A surface that mixes charged, polar and nonpolar groups poses a problem of compensation: a binder must cover the greasy parts while replacing the water it strips from the polar ones. The target here, an antitoxin Xre/MbcA/ParS toxin-binding domain-containing protein from Paraburkholderia, presents such a surface across its helices and loops. Its partner is a helical minibinder of 74 residues. All structures and binding effects described here are inferred by computation, not observed in experiments.

The target sequence is: MSDPHMVQGARVRKSDASMLRAARRAVFEASDWLTAEQVTRIACPDASGSSVRPDCWNAEGQIFSVRYVQQDYFPAYGLNPERQFRPVAALADVLRVFDSTKDGWHLAYWFASVNSYLDGKRPLDLLATEPGRVIVAAQEEARGVWHG

The starting binder, which serves as the first working design, is: MEEELTYESLKKLFSKSREIVAKREGPKEFKKKLKKYKKKAKNKRIKAALEVLLELFDRLMKEKEEEEEEEEEE

Structure prediction before any mutation:
Amino acid sequence: MSDPHMVQGARVRKSDASMLRAARRAVFEASDWLTAEQVTRIACPDASGSSVRPDCWNAEGQIFSVRYVQQDYFPAYGLNPERQFRPVAALADVLRVFDSTKDGWHLAYWFASVNSYLDGKRPLDLLATEPGRVIVAAQEEARGVWHG
Amino acid sequence: MEEELTYESLKKLFSKSREIVAKREGPKEFKKKLKKYKKKAKNKRIKAALEVLLELFDRLMKEKEEEEEEEEEE
């Protein structure tokens, strides 16, 4: 990946911005995304102050979010309904493998993209059922970024 | 005995919602089904999840309509 063309002419920036918006919309529409309020409502239906907020999970490296149309969203595939809609345990492992080298949209892209290490399946489809395979695929992605 | 959704079935409903919108295969009937599940749910967390799913369904429908308007002649 070459450096951003942030100092290029406005037409180049405008064309890149249009492609970026289309790509982000495609990723956002490829799976379900929840606001922090929606996550909290499911995770803490009694409205008690005893539940952890999703932004705390994000800060602790248990989940990630994207900012889309001026709102923060959390991926539904990263939440485990059988564990009170807490983050899927393997997600933290994937995030540790990337070690902050990918921002939220890069993570969302990776999870939504067909992956050759997963036989052409998307990581988001396998995170809950085959977490070890998803972790290995993340390790291979991270290796390419840092070694090549 | 009242029927309760399992968490596995709930996951399938999220997936199905996207399919229904994409194929336009009875979205009104599907939404009515979701409301029925929400009304019958006894587990507060499942009820809250169905409420959120209904909100996502409405968002999906709006986005589909906007996408079709944008795909009018370029």
């Amino acid at each position: 990946m070459s450096d951003p063309h942030m100092v290029q002419g406005a037409r180049v920036r405008k064309s890149d911005a249009s492609m970026l918006r289309a790509a982000r919309r495609a990723v956002f529409e490829a799976s379900d995304w929840l606001t922090a309020e929606q996550v909290t409502r499911i995770a803490c239906p009694d409205a008690s102050g005893s539940s952890v907020r999703p932004d705390c999970w994000n800060a602790e490296g248990q989940i990630f979010s994207v900012r889309y149309v001026q709102q923060d969203y959390f991926p539904a595939y990263g939440l485990n309904p059988e564990r009170q809609f807490r983050p899927v345990a393997a997600l933290a492992d994937v995030l540790r493998v990337f070690d902050s080298t990918k921002d939220g949209w890069h993570l969302a892209y990776w999870f939504a993209s067909v992956n050759s290490y997963l036989d052409g399946k998307r990581p988001l489809d396998l995170l809950a059922t085959e977490p070890g395979r998803v972790i290995v695929a993340a390790q291979e992605e991270a290796r390419g970024v840092w070694h090549g | 005995m009242e029927e309760e959704l399992t968490y596995e079935s709930l996951k399938k409903l999220f997936s199905k919602s996207r399919e229904i919108v994409a194929k336009r295969e009875g979205p009104k009937e599907f939404k009515k089904k979701l409301k029925k599940y929400k009304k019958k749910a006894k587990n507060k967390r499942i009820k809250a999840a169905l409420e959120v799913l209904l909100e996502l369904f409405d968002r999906l429908m709006k986005e589909k309509e906007e996408e079709e308007e944008e795909e009018e002649e370029e």

The first mutant, K11->Y in the binder's first helix, is predicted to diminish binding. The lysine rests against target P81, in a loop, whereas the tyrosine finds no lasting partner. A flexible chain of methylenes may reach this proline more easily than a rigid ring can.

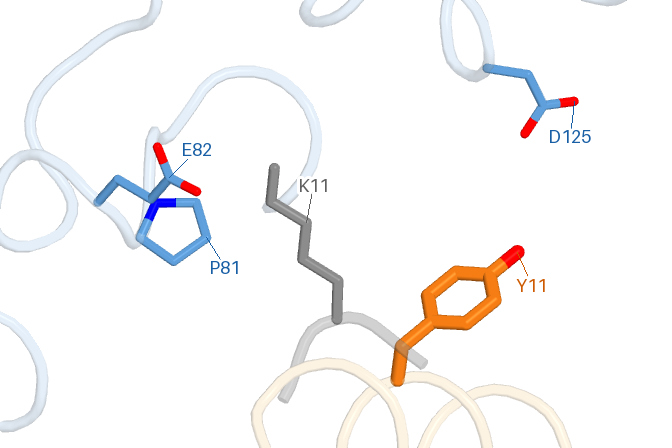
The K11->Y edit with target P81, E82 and D125, showing the old side chain in gray, the new one in orange and target residues in blue. Only one of the repeated predictions is pictured each time, with dashes for its possible hydrogen bonds; the text follows the consensus of the predictions, so the two can differ.

With Y7->A, one turn earlier in the same helix, predicted binding is weaker. The tyrosine spans target P81 and F85, while alanine keeps only the proline contact. Aromatic rings pair well with both proline and phenylalanine, and a methyl group is probably too small to cover this patch.

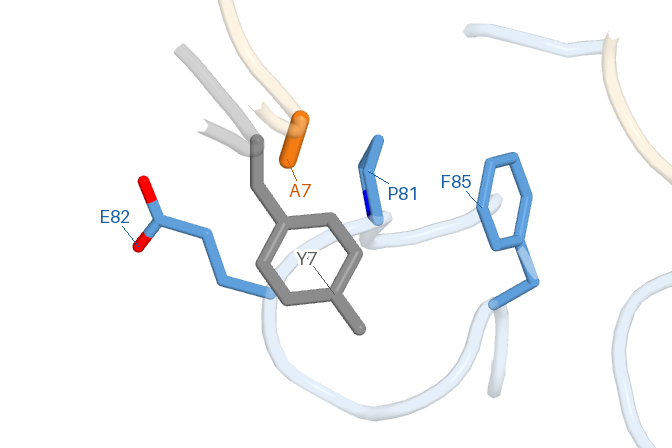
The Y7->A edit with target P81, E82 and F85.

The edit E55->Y, in the binder's third helix, is expected to reduce affinity sharply. The glutamate forms a hydrogen bond to target Q38 and a salt bridge with target R41. Tyrosine merely lies against that glutamine, and nearby the contact with target I42 passes from binder A49 to A48. Added bulk appears to be a poor substitute for a carboxylate that satisfies both an amide and a positive charge.

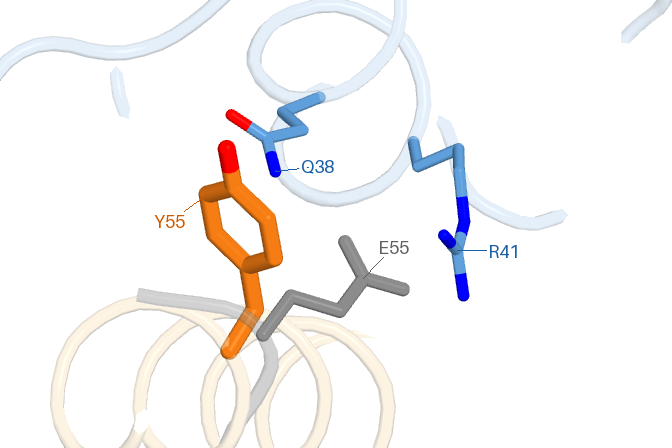
The E55->Y edit with target Q38 and R41.

When F14->K and R18->V are made together in the first helix, the modelled interaction gets weaker. Binder F14 lies against target D32, which lysine only grazes. Binder R18 forms a salt bridge with that aspartate, donates a hydrogen bond to the backbone of target E29 and touches target A30 and S31; valine keeps none of this. Binder Y7 and K11 also leave target P81, and binder K44 loses its salt bridge to target D46. The missing arginine is a plausible cause, but this mutant cannot separate the edits.

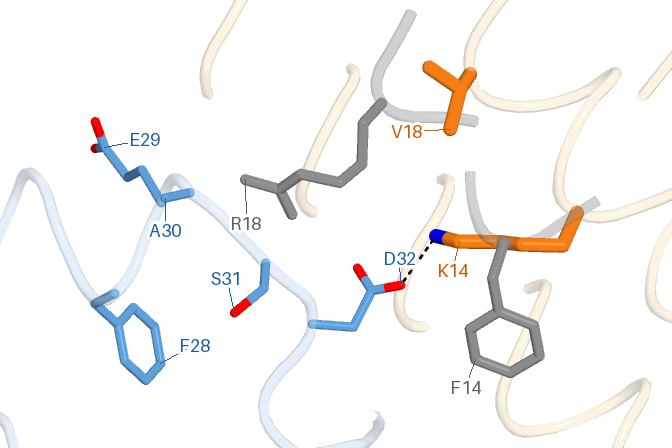
The F14->K and R18->V edits with target F28 through D32.

Combining Y7->W in the first helix with V52->Y in the third makes predicted binding much weaker. In the working design, binder Y7 covers target P81 and F85, and binder V52 fits against target Q38 and I42. The mutant cannot be placed reliably on the target, so its contacts are unknown. Both edits enlarge an interface side chain, which makes crowding a possible explanation.

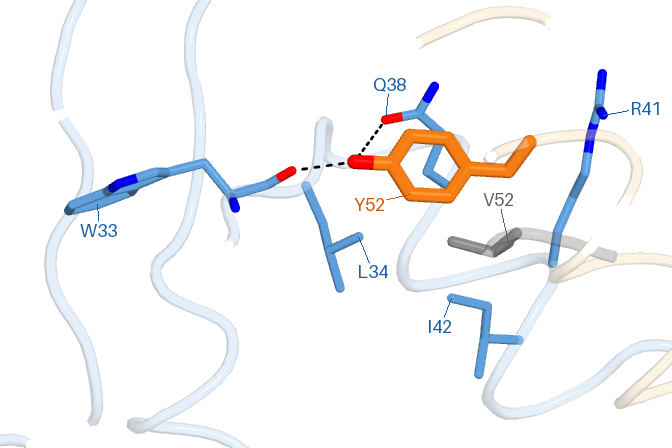
The V52->Y edit with target W33, L34, Q38, R41 and I42.

The edit L56->N, in the third helix, is predicted to boost binding. Leucine sits against target D32 and L34, whereas asparagine forms hydrogen bonds to the backbone of target W33 and to target Q38. The side chains are similar in size, so the likely advantage is that an amide satisfies polar groups that a hydrocarbon cannot.

Other contacts adjust as well. Binder R59 gives up its own bond to the target W33 backbone and meets target Y73, binder A48 reaches target I42, and binder E70 pairs with target R21. Binder K11 leaves target P81, and binder E63 is no longer near the like charge of target E29. This mutant becomes the working design.

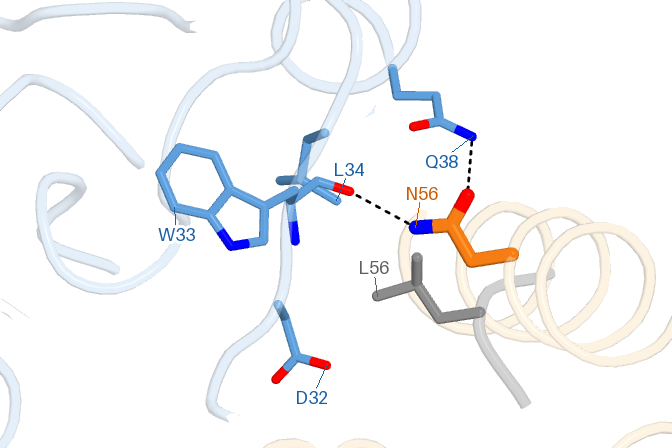
The L56->N edit with target D32, W33, L34 and Q38.

Repeated with N56 in place, Y7->A is expected to reduce affinity. Alanine again retains target P81 and loses target F85. The same result in both backgrounds supports the inference that reaching the phenylalanine matters.

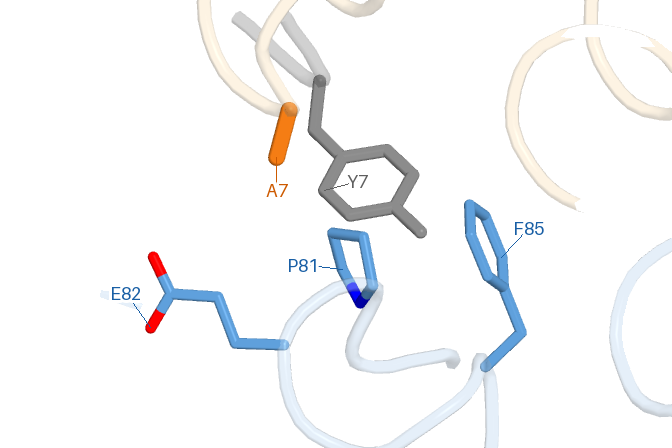
The Y7->A edit in the N56 background, with target P81, E82 and F85.

Near the start of the third helix, K44->N leaves predicted binding about the same. Both side chains touch target P45, and a hydrogen bond to target D46 replaces the salt bridge. Farther away, binder E70 loses its pairing with target R21. A neutral donor seems to serve the aspartate about as well as a charge does, and the working design keeps K44.

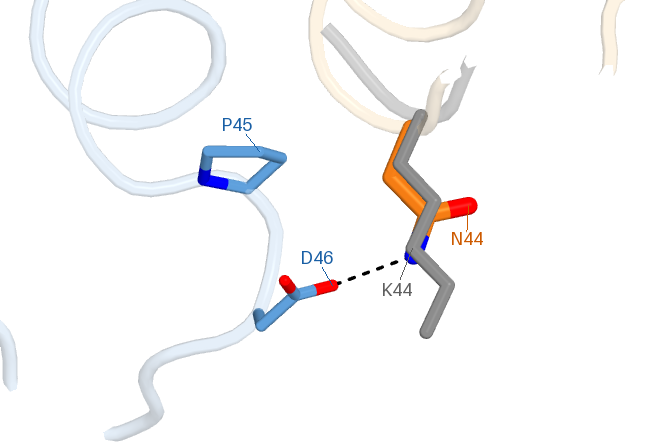
The K44->N edit with target P45 and D46.

At the far end of that helix, E70->T has little effect on expected affinity. The glutamate forms salt bridges with target R21 and R25, while threonine makes no persistent contact. Ion pairs at the rim of an interface often repay little more than the cost of desolvating and ordering them, which may be the case here. The edit is not kept.

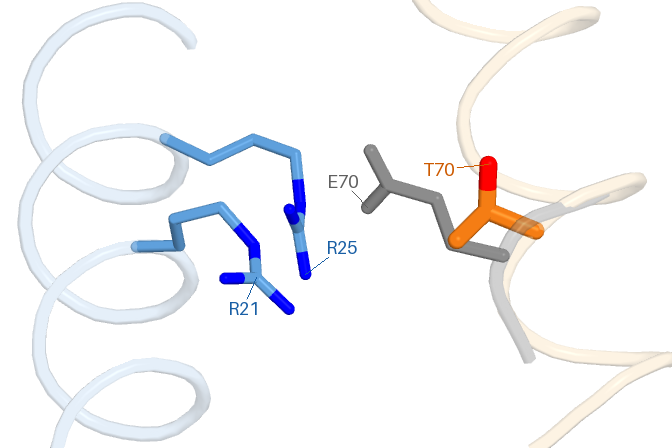
The E70->T edit with target R21 and R25.

With A49->L and E67->Q together in the third helix, the modelled interaction gets stronger. Binder A49 touches only target I42, but leucine extends to target F85 as well, while binder A48 loses its contact with the isoleucine. Binder E67 has a salt bridge to target R25 but lies near the negative charge of target E29; glutamine stays against the arginine with neither the ion pair nor the repulsion. Fuller nonpolar packing, electrostatic relief or both could account for the gain. Both edits join N56 in the working design.

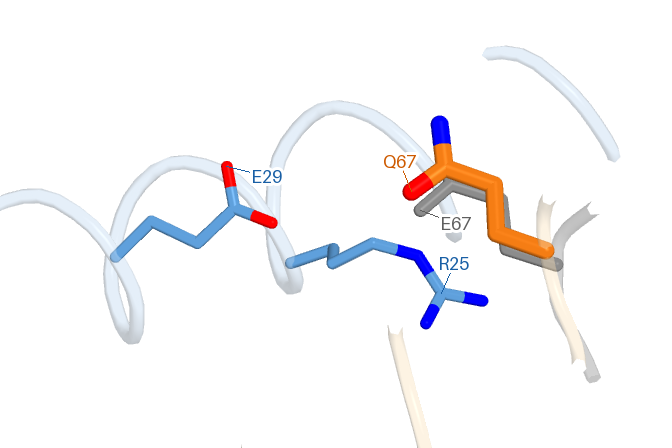
The E67->Q edit with target R25 and E29.

Back in the first helix, R18->Q is predicted to diminish binding greatly. In the working design, the arginine lies along target E29 through D32, donates hydrogen bonds to the backbone of target E29 and A30, and pairs with target D32. Glutamine still touches most of this stretch but makes none of those polar bonds, and binder Q67 loses target R25. This single edit suggests that the site needs the reach, charge and multiple donors of arginine.

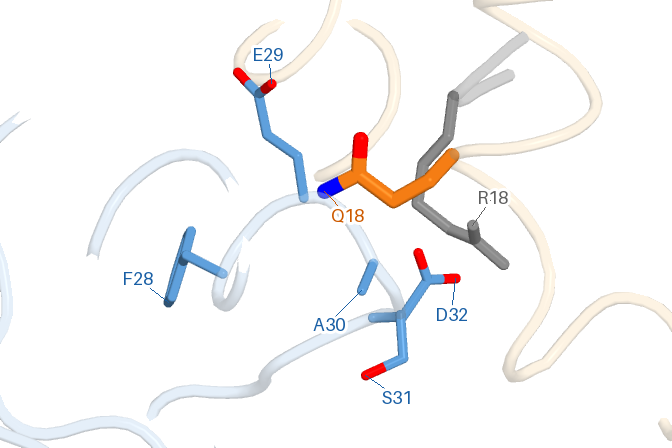
The R18->Q edit with target F28 through D32.

For K38->Y, in the binder's second helix, predicted binding is far weaker. Neither side chain is in steady contact with the target, so local contacts do not explain the result. The differences appear in the first helix: binder Y7 loses target P81 and F85, and binder F14 loses target D32. Meanwhile binder K11 engages target P81 and E82, and binder E8 comes near the like charge of that glutamate. The edit may act indirectly, by altering how the first helix sits.

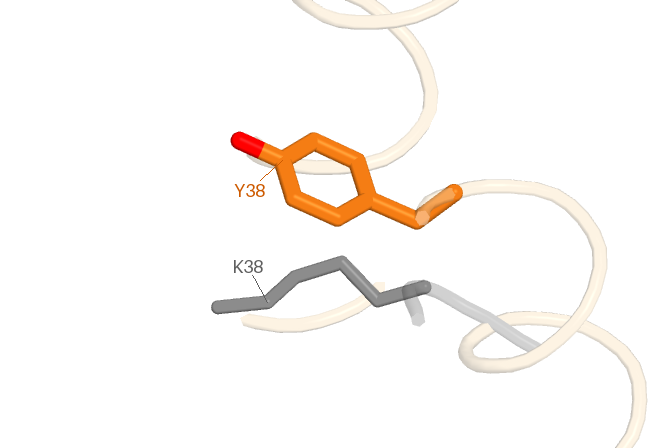
The K38->Y edit, with no target residue near enough to be drawn.

The mutant carrying R18->Y in the first helix and E63->W in the third is expected to reduce affinity severely. Of the arginine's network, tyrosine retains only a contact with target E29. Tryptophan keeps the glutamate's contact with target Y68, adds a hydrogen bond to it and reaches target R25. The binder shifts on the target, with binder R45 losing target Q84 and binder R59 losing target F28. The outcome agrees with the other replacements of R18, but the effect of tryptophan alone remains unknown.

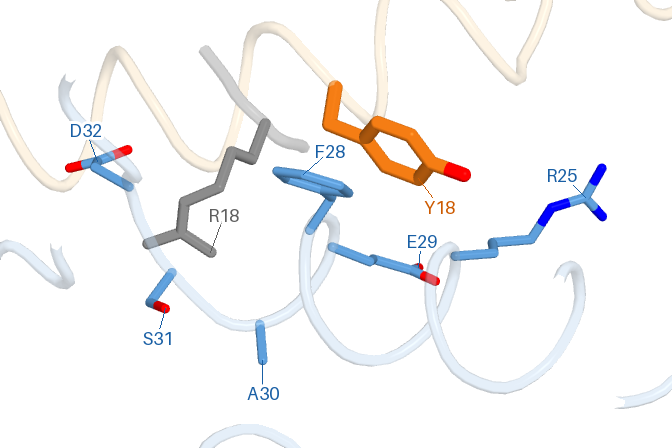
The R18->Y edit with target R25 and F28 through D32.

With K33->L and K40->A in the second helix, the modelled interaction is essentially unchanged. Neither position holds a contact with the target before or after, which fits the result, although binder R18 loses its hydrogen bond to the target E29 backbone. The working design retains both lysines.

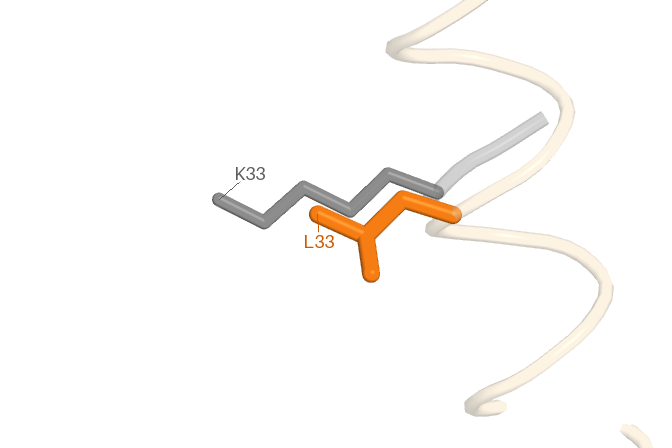
The K33->L edit, with no target residue close enough to appear.

At the binder's C terminus, E74->Q makes no appreciable difference to predicted binding. Neither residue engages the target. Binder R18 loses its bond to the target A30 backbone, so its network seems able to spare an individual backbone bond while the rest holds. The edit is not carried forward.

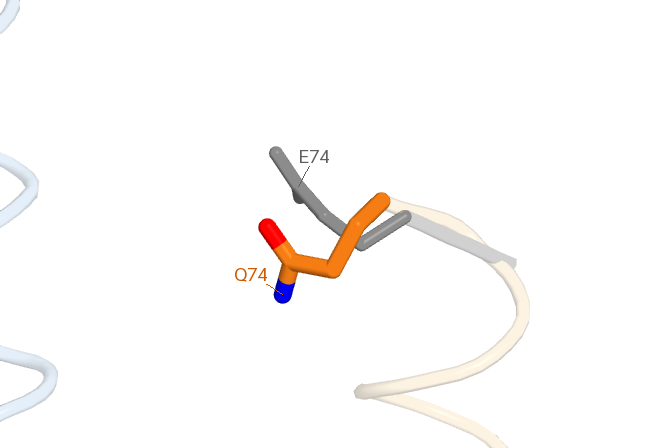
The E74->Q edit, with no target residue within drawing range.

In the third helix, L60->M is predicted to diminish binding markedly. Leucine only brushes target F28, and methionine only brushes target D32, a difference too slight to explain the loss. As with K38->Y, binder Y7 and F14 lose their target contacts, while binder K11 meets target P81 and E82 and binder E8 nears that same glutamate. The leucine may help hold the binder's helices in register, a role in which even a conservative replacement can be costly.

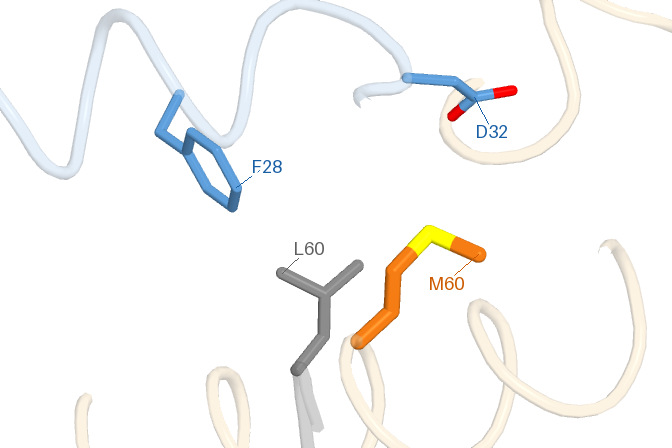
The L60->M edit with target F28 and D32.

The best design overall therefore carries L56->N, A49->L and E67->Q. Its predicted binding is much stronger than that of the starting binder, and its interface is modelled with confidence.

Its sequence is: MEEELTYESLKKLFSKSREIVAKREGPKEFKKKLKKYKKKAKNKRIKALLEVLLENFDRLMKEKEEQEEEEEEE

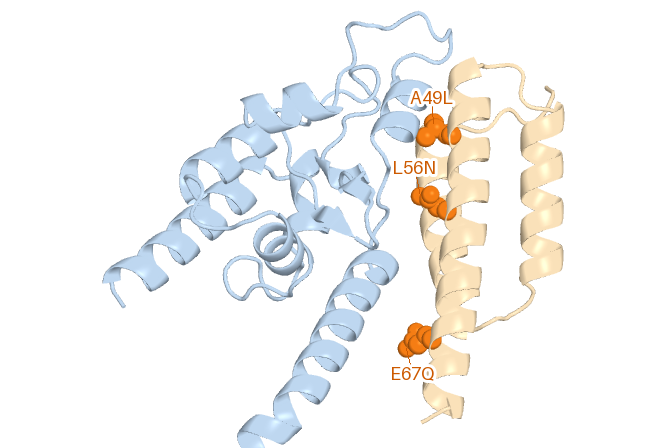
The whole final complex, with the target in pale blue, the binder in pale orange and the side chains that differ from the start as orange spheres.

For this target, the predictions favor closely matched polar groups beside a well-covered nonpolar patch. The polar side calls for arginine at binder position 18 to engage target D32 and the nearby backbone, glutamate at 55 for target Q38 and R41, and asparagine rather than leucine at 56 for target Q38 and the W33 backbone. The patch formed by target I42, P81 and F85 suits tyrosine at binder position 7 and leucine at 49, though that leucine is supported only in combination with a neutral glutamine at 67. Binder F14, R45, E51, V52, R59 and E63 also line the modelled interface, but none is tested alone.

The predictions tolerate loss of charge at binder positions 33, 40, 44, 70 and 74. They disfavor replacing binder R18, shrinking Y7, putting tyrosine at 11 or 55, and enlarging 7 and 52 together. They also favor keeping binder K38 and L60, which have little or no contact with the target but may keep the first helix seated against it.